User: What is the target, and where does the binder sit? The starting design is a 74-residue minibinder.

Target sequence: MPLPEALRGDSWTKYTARTVLPLIIWCAKNGKTITYGQLDREIVNRGWGHHVMAVQYGHPAGTIGDALIETEEEWEDSIPPLNALIVNQTTQVPGDGVNWYLERYAEPEGHVDDMSLDEKRAIVEEVHADIFSYEYWDDLLEEYGLEPLDDGIEEDDQDDDEISKPTRGGWSDEAESEEHKRLKEFIANNPEAVGLEKGSKKGIVEYLFPSSDKADVVFKNGSKYLGVEVKSLISNDDDINRGIFQCVKYQSLLRAEQKALMLPPNARAVLVVERKLPSGLQNLSDILGIKVIIHQVNK

Starting binder: MFDKEDVIEIMVGSIFNDPDFLEKVFEIAGTPEKEREEIYRLESELIKLLKDNGITDPIDIAKTIKEFVEKALS

The predicted pose of the binder on its target:
């Protein structure tokens, strides 16, 4: 059986997912959880990679979950979501990115995103029990061509790195609203709304970067590139917060494209909203140098 | 070569977006390996600085990144 598609590739996420699988399976076989920061410390201490903030390990955790789903289909048998053994040090439950895998496996009443911490903990404890009793972890490692960990993991009392992150919306938020679609298309057809001169080329909707990331709108007028993230009136503060960081991403990726094309790396990204931002979000955008444009919807 | 403002920006992206962010930027731009190694080294130092000083608030992190890069590239 070849390595699942989820685990193939050279990115940090894919490499790390393959690298930590034997660590997490050792934990499963020994009735233990592991924190996101402990994964980092194990990788660094073993010389397998450089230090990365604990929160970043949510990406390989999700990749492991996806790989197990591919293997379930091949084996025609349920595999408990091993990624749930990676827990936040403070709460001792997985991050919100694992909620979908818990829902898929445990099939609780309602969405895990809507549960209290105590309710989520109860689900997680049941899933952990299944992970600890699962007999075929070594078969999984063999299927993936990975070697089992033979030296074990010692107890670790170090504090994990902590960075405040906005609460991510539920996995169902991936559906695009009509309000978002209309605003995006309006902005693309109306360059003046984002401060471009009359006669500027219309924007490219859902612009695809070489990295496979997408921006809502990108304007290219000669050597001048402008990225746009839109947040309609129905967007909550957490969505807008993520949008500010998305603008930083788009600006960087556009400037990287300009560098590759030997153009001046002058790209900017702007956030278009349909309401005044709370002062905290406005302060964040100002510090990051992200322009916020309020689009009035009175028409 | 990334200038100071570019380094600030990609450090912000690396901390707040995803860990593949630096690799995405480097691959698109065609960044030479020596420059990639220097940026990864700076990121490791930044993360240690944030941890050692207990800096977790996004605004404080952004300010710290700016100050760190200003000093490191002066």
């Amino acid at each position: 059986m070849p390595l699942p598609e989820a685990l193939r590739g050279d990115s940090w996420t894919k490499y790390t997912a393959r690298t930590v699988l034997p660590l997490i399976i050792w934990c499963a076989k020994n009735g233990k959880t592991i924190t996101y920061g402990q994964l980092d410390r194990e990788i660094v201490n073993r010389g397998w990679g450089h230090h990365v903030m604990a929160v970043q390990y949510g990406h390989p955790a999700g990749t492991i979950g996806d790989a197990l789903i591919e293997t379930e289909e091949e084996w025609e048998d349920s595999i408990p979501p091993l990624n749930a053994l990676i827990v936040n040090q403070t709460t001792q439950v997985p991050g919100d990115g694992v909620n979908w895998y818990l829902e898929r496996y445990a099939e609780p009443e309602g969405h895990v995103d809507d549960m209290s911490l105590d309710e989520k903990r109860a689900i997680v404890e049941e899933v952990h029990a299944d992970i600890f009793s699962y007999e075929y972890w070594d078969d999984l490692l063999e299927e993936y061509g990975l070697e089992p960990l033979d030296d074990g993991i010692e107890e670790d009392d170090q504090d994990d790195d902590e960075i405040s992150k906005p609460t991510r919306g539920g996995w169902s938020d991936e559906a695009e609203s009509e309000e978002h679609k209309r605003l995006k298309e309006f902005i693309a057809n109306n360059p003046e709304a984002v401060g471009l001169e009359k006669g500027s080329k219309k924007g490219i909707v859902e612009y695809l970067f070489p990295s496979s990331d997408k921006a809502d709108v990108v304007f290219k007028n000669g050597s001048k590139y402008l990225g746009v993230e839109v947040k309609s009136l129905i967007s909550n503060d957490d969505d807008i917060n993520r949008g500010i960081f998305q603008c930083v991403k788009y600006q960087s990726l556009l400037r990287a494209e300009q560098k590759a094309l030997m153009l001046p790396p002058n790209a900017r990204a702007v956030l278009v909203v349909e309401r005044k931002l709370p002062s905290g979000l406005q302060n964040l955008s100002d510090i990051l140098g992200i322009k916020v444009i309020i689009h009035q919807v009175n028409k | 070569m990334f200038d100071k403002e570019d380094v600030i920006e990609i450090m912000v992206g690396s901390i707040f977006n995803d860990p593949d962010f630096l690799e995405k930027v480097f691959e698109i731009a065609g960044t030479p390996e020596k420059e990639r190694e220097e940026i990864y080294r700076l990121e490791s130092e930044l993360i240690k600085l944030l941890k050692d000083n207990g800096i977790t608030d996004p605004i404080d992190i952004a300010k710290t990144i700016k100050e760190f890069v200003e000093k490191a590239l002066s």

Reply: The target is a bacterial protein containing a Protein NO VEIN C-terminal domain. Its site centers on a helix bearing nonpolar F245, V248 and A256 and positively charged K249, R255 and K259. Other target patches lie around W12, H51 and I287. All structures and binding effects discussed here are inferred by computation, not measured.

User: Trial 1 makes the binder mutations F16Y+F21K. What happens?

Reply: The pair is predicted to impair binding, so the starting design remains the current lead. Binder Y16 rests on target F245, as F16 does. Binder K21 stays against target K249 and replaces packing on target S252 with a hydrogen bond, while the pose shifts. Bringing lysines together may be unfavorable, but neither mutation is isolated.

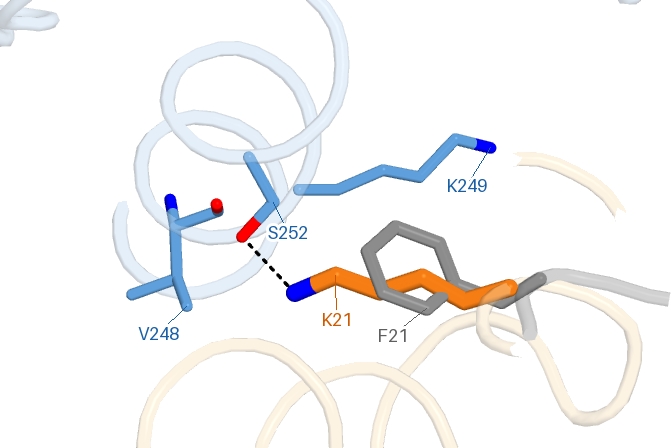
F21K near target V248, K249 and S252, with the old binder overlaid on the new pose, the old side chain gray, the new one orange and target residues blue. Dashes in these pictures mark polar contacts in a single prediction; a bond that most other predictions lack is treated as absent in the text.

User: And trial 2, F16Y+D20E?

Reply: It comes out behind in the prediction. Binder Y16 adds a hydrogen bond to target N241. Binder E20 still bonds to target T13 but loses the bond to its backbone. The shorter aspartate may fit better, although the tyrosine could also be responsible.

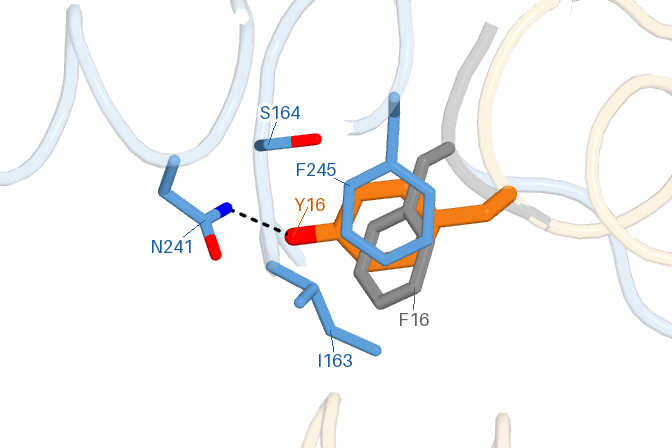
F16Y beside target N241 and F245.

User: What does P19L+A29F do in trial 3?

Reply: Predicted affinity decreases sharply, and no reliable pose emerges. In the current lead, binder P19 lies against target W12 and Q56, and binder A29 against target A256 and K259. Larger side chains at these helix 2 positions may crowd the interface, or proline's rigidity may be missed.

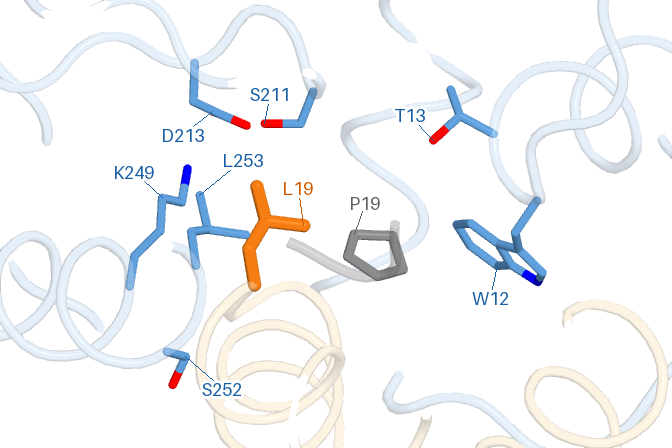
P19L overlaid on the earlier pose, with target W12 and T13.

User: Trial 4 is K51L alone. How does it fare?

Reply: Predicted affinity is essentially unchanged, and the mutation is not kept. Binder K51, in helix 3, bonds to the backbone of target D159 and touches target D161, but sits near positive target R41. Leucine makes no persistent contact, so lost attraction and relieved repulsion may cancel.

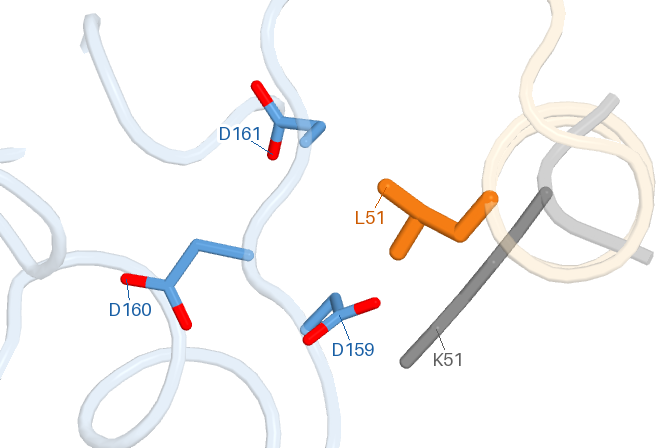
K51L near target D159, D160 and D161.

User: What about I10V+V25T+I28V+A29Q in trial 5?

Reply: This set is far inferior by the score, and the binder cannot be placed with confidence. Beforehand, binder I10 and V25 only graze the target, binder I28 meets target P210, A256 and E257, and binder A29 meets target A256 and K259. Making this face of helix 2 less hydrophobic may weaken its packing.

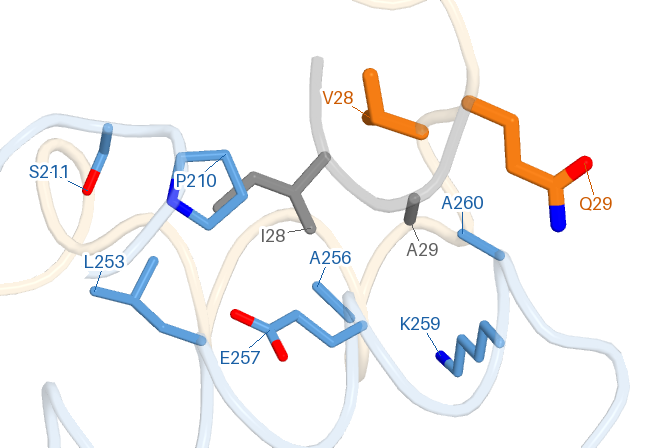
I28V+A29Q overlaid on the earlier pose, near target P210, A256 and K259.

User: How does trial 6, P19Q+D20Y+K24I+I28V, turn out?

Reply: It is predicted to diminish binding greatly, again without a dependable pose. The mutations remove the charge that pairs binder K24 with target D213 and replace binder D20, the hydrogen-bond partner of target T13. They also alter packing residues at both ends of helix 2, so no single cause stands out.

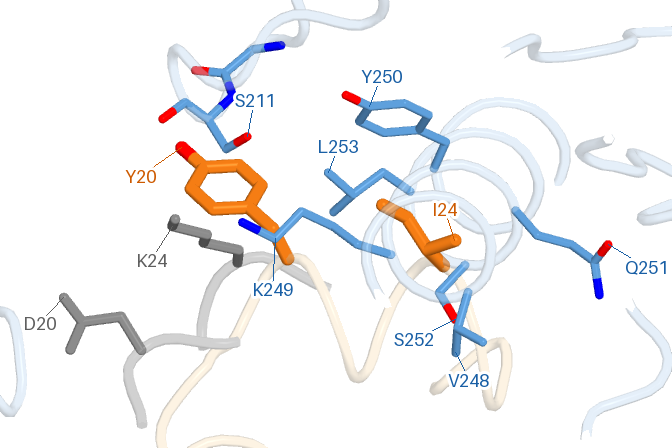
D20Y+K24I overlaid on the earlier pose, with target P210, S211 and K249.

User: And F2M+V25A+I28V+K51H in trial 7?

Reply: It comes out far behind in the prediction. Binder positions 2 and 25 make only glancing contact before and after. Binder V28 loses target P210, and binder H51 finds no stable partner. I28V recurs in the large losses of trials 5 to 7, suggesting that isoleucine's reach matters, but it is not tested alone.

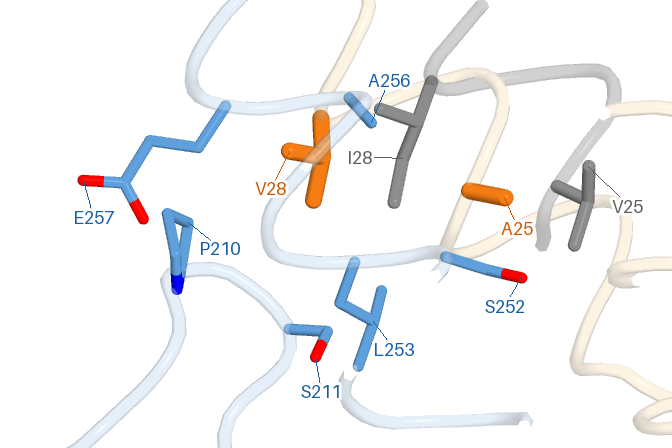
I28V+V25A near target P210, L253, A256 and E257.

User: Trial 8 is N17L+I47H. What happens?

Reply: The pair is predicted to improve binding, and this design becomes the current lead. Binder L17 gives up asparagine's hydrogen bond to the target F245 backbone but still lies against target F245 and K249, whose ring and aliphatic stem may suit leucine. Binder position 47 moves from target H51 and M53 to target H51 and V52. Binder E5 also gains salt bridges to target R255 and R268. Either mutation could account for the gain.

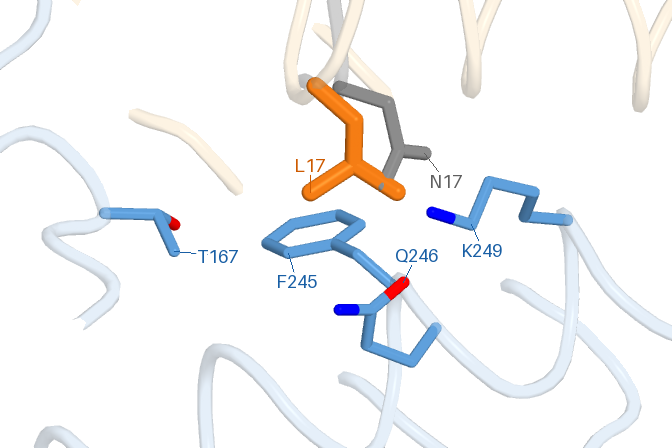
N17L among target F245, Q246 and K249.

User: What does S44A do in trial 9?

Reply: It is about level by the score and is not carried forward. Serine and alanine in helix 3 both touch target H50, so the hydroxyl seems dispensable here.

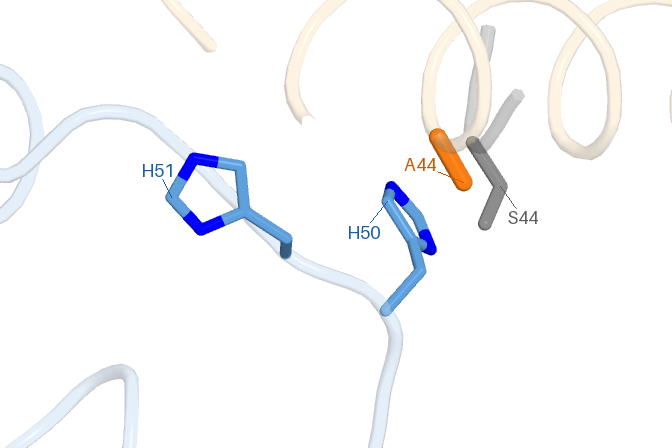
S44A beside target H50 and H51.

User: And trial 10, L17Y+F21W?

Reply: Predicted affinity decreases steeply. Binder Y17 keeps its packing partners and bonds to the target Q246 backbone, but binder W21 loses target L253. The salt bridge from binder K24 to target D213 also disappears. The larger rings may be too bulky together around target K249.

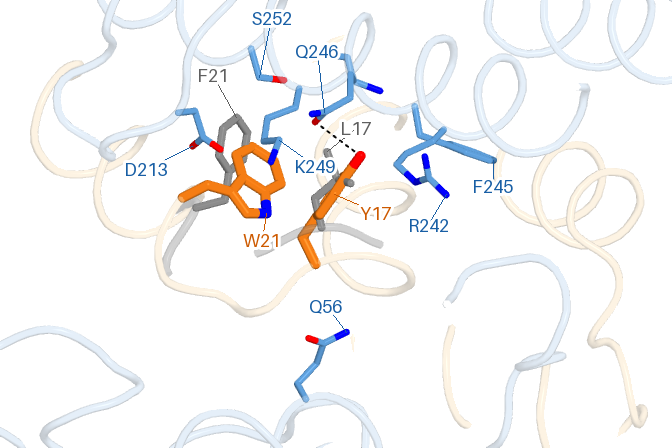
L17Y+F21W near target F245, Q246, K249 and S252.

User: How does F21L fare in trial 11?

Reply: It is predicted to boost binding and joins N17L+I47H in the current lead. Leucine keeps contact with target K249 and L253 while releasing target S252. Nearby, binder L17 reaches target R242 and binder D18 regains a salt bridge to target K249. A smaller hydrophobic side chain may let its neighbors settle closer.

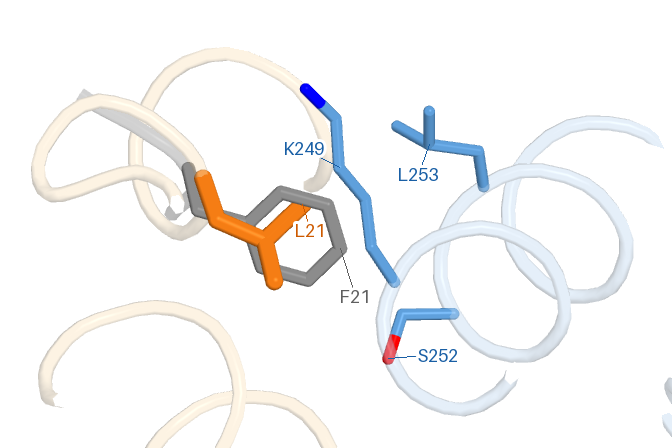
F21L beside target K249, S252 and L253.

User: What about L17T in trial 12?

Reply: The prediction is roughly a tie, so binder L17 stays. Threonine retains target F245 and K249, loses target R242, and hydrogen-bonds to target Q246 instead of packing against it. That bond may offset the smaller nonpolar surface.

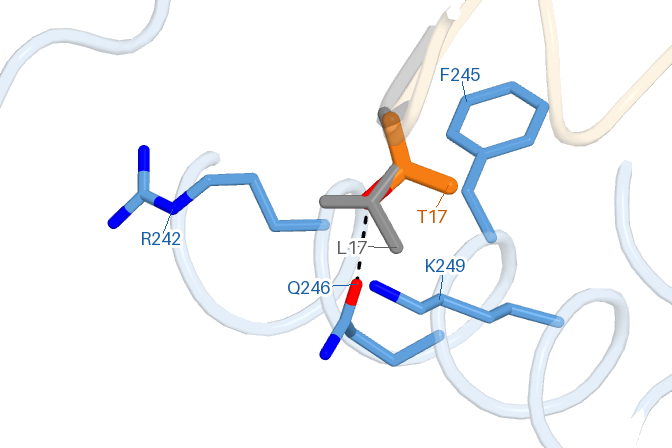
L17T among target R242, F245, Q246 and K249.

User: Trial 13 is E43A. What is the result?

Reply: It is far inferior by the score. Binder E43 only brushes target H50, and alanine has no lasting contact. Binder H47 loses a hydrogen bond to the target H51 backbone, and binder F2 leaves target K259, but these changes hardly explain so large a drop.

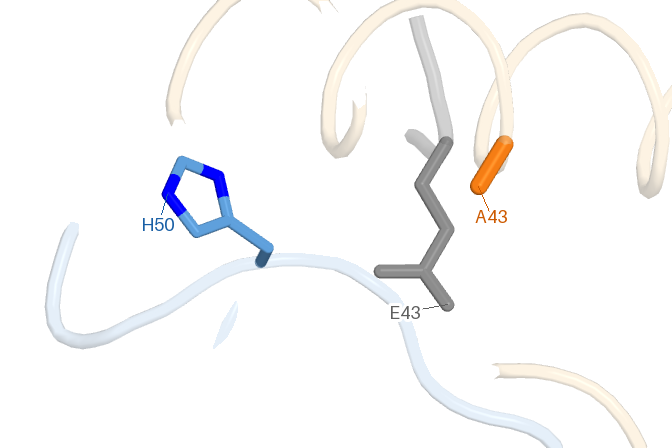
E43A near target H50.

User: And V25T in trial 14?

Reply: Predicted affinity holds about steady, and valine stays. Threonine keeps contact with target S252 but loses target A256. This tolerance suggests that V25T alone does not explain trial 5, although the background differs.

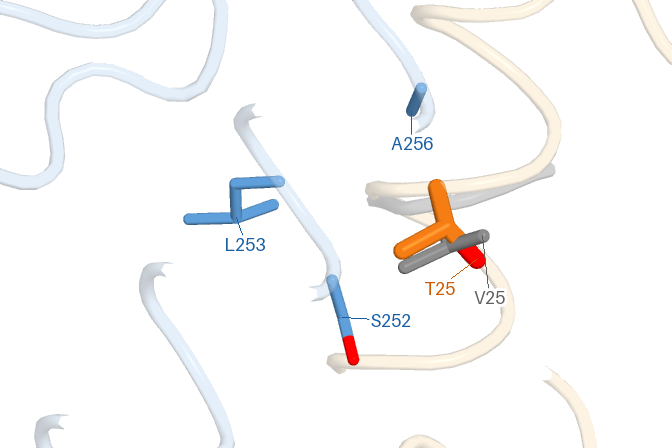
V25T beside target S252, L253 and A256.

User: What does F2L+E5Q+D18T+K51E do in trial 15?

Reply: It comes out ahead in the prediction and becomes the current lead. Binder L2 keeps contact with target K259. Binder Q5 rests against target R255 without glutamate's salt bridge, while binder D3 gains one there. Binder T18 gives up the bridge to target K249, touches target H59, and no longer puts a negative charge near target D213. Binder E51 turns packing against target H51 into a hydrogen bond and meets target M53 and D161, despite the latter's like charge. The individual contributions cannot be separated.

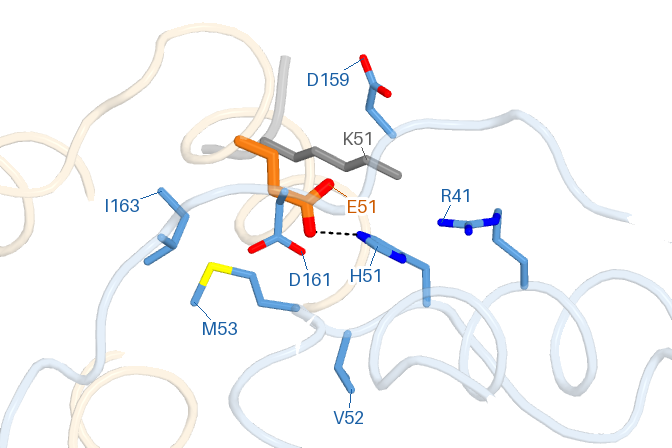
K51E near target R41, H51, M53 and D161.

User: Which design is best overall?

Reply: The trial 15 design, carrying F2L+E5Q+N17L+D18T+F21L+I47H+K51E. It is far superior to the start by the score, with a confidently predicted interface.

Final binder: MLDKQDVIEIMVGSIFLTPDLLEKVFEIAGTPEKEREEIYRLESELHKLLEDNGITDPIDIAKTIKEFVEKALS

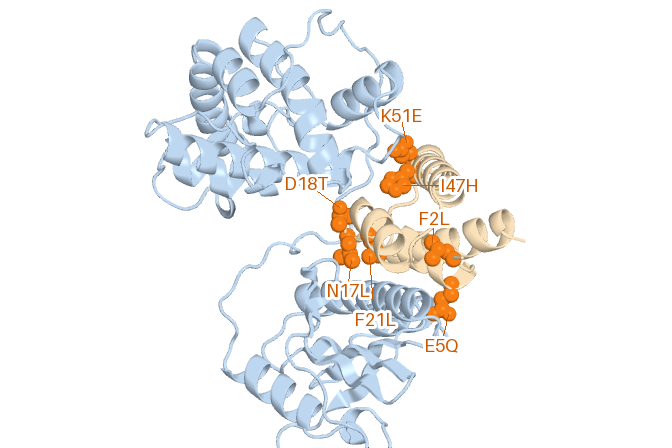
The final complex, with the target pale blue, the binder pale orange and side chains that differ from the start as orange spheres.

User: What does this target want from a binder?

Reply: The predictions favor modestly sized nonpolar side chains along the central target helix: binder V12 against target V248, binder L21 against target K249 and L253, and binder I28 and A29 against target A256. Leucine at 21 has the clearest individual support, while position 17 accepts leucine or threonine. Binder F16 covers target F245, binder P19 meets target W12, and binder I59 meets target L284 and I287.

Around that core, they favor acidic binder D3 and D6 facing target R255, binder D20 bonding to target T13, and binder K24 pairing with target D213. Polar binder E43, H47 and E51 line the target loop from H50 to M53.

They disfavor alanine at binder position 43. On the weaker evidence of combined mutations, they also disfavor lysine or tryptophan at 21, tyrosine at 16 or 17, shortening I28, enlarging A29, and replacing P19, D20 or K24.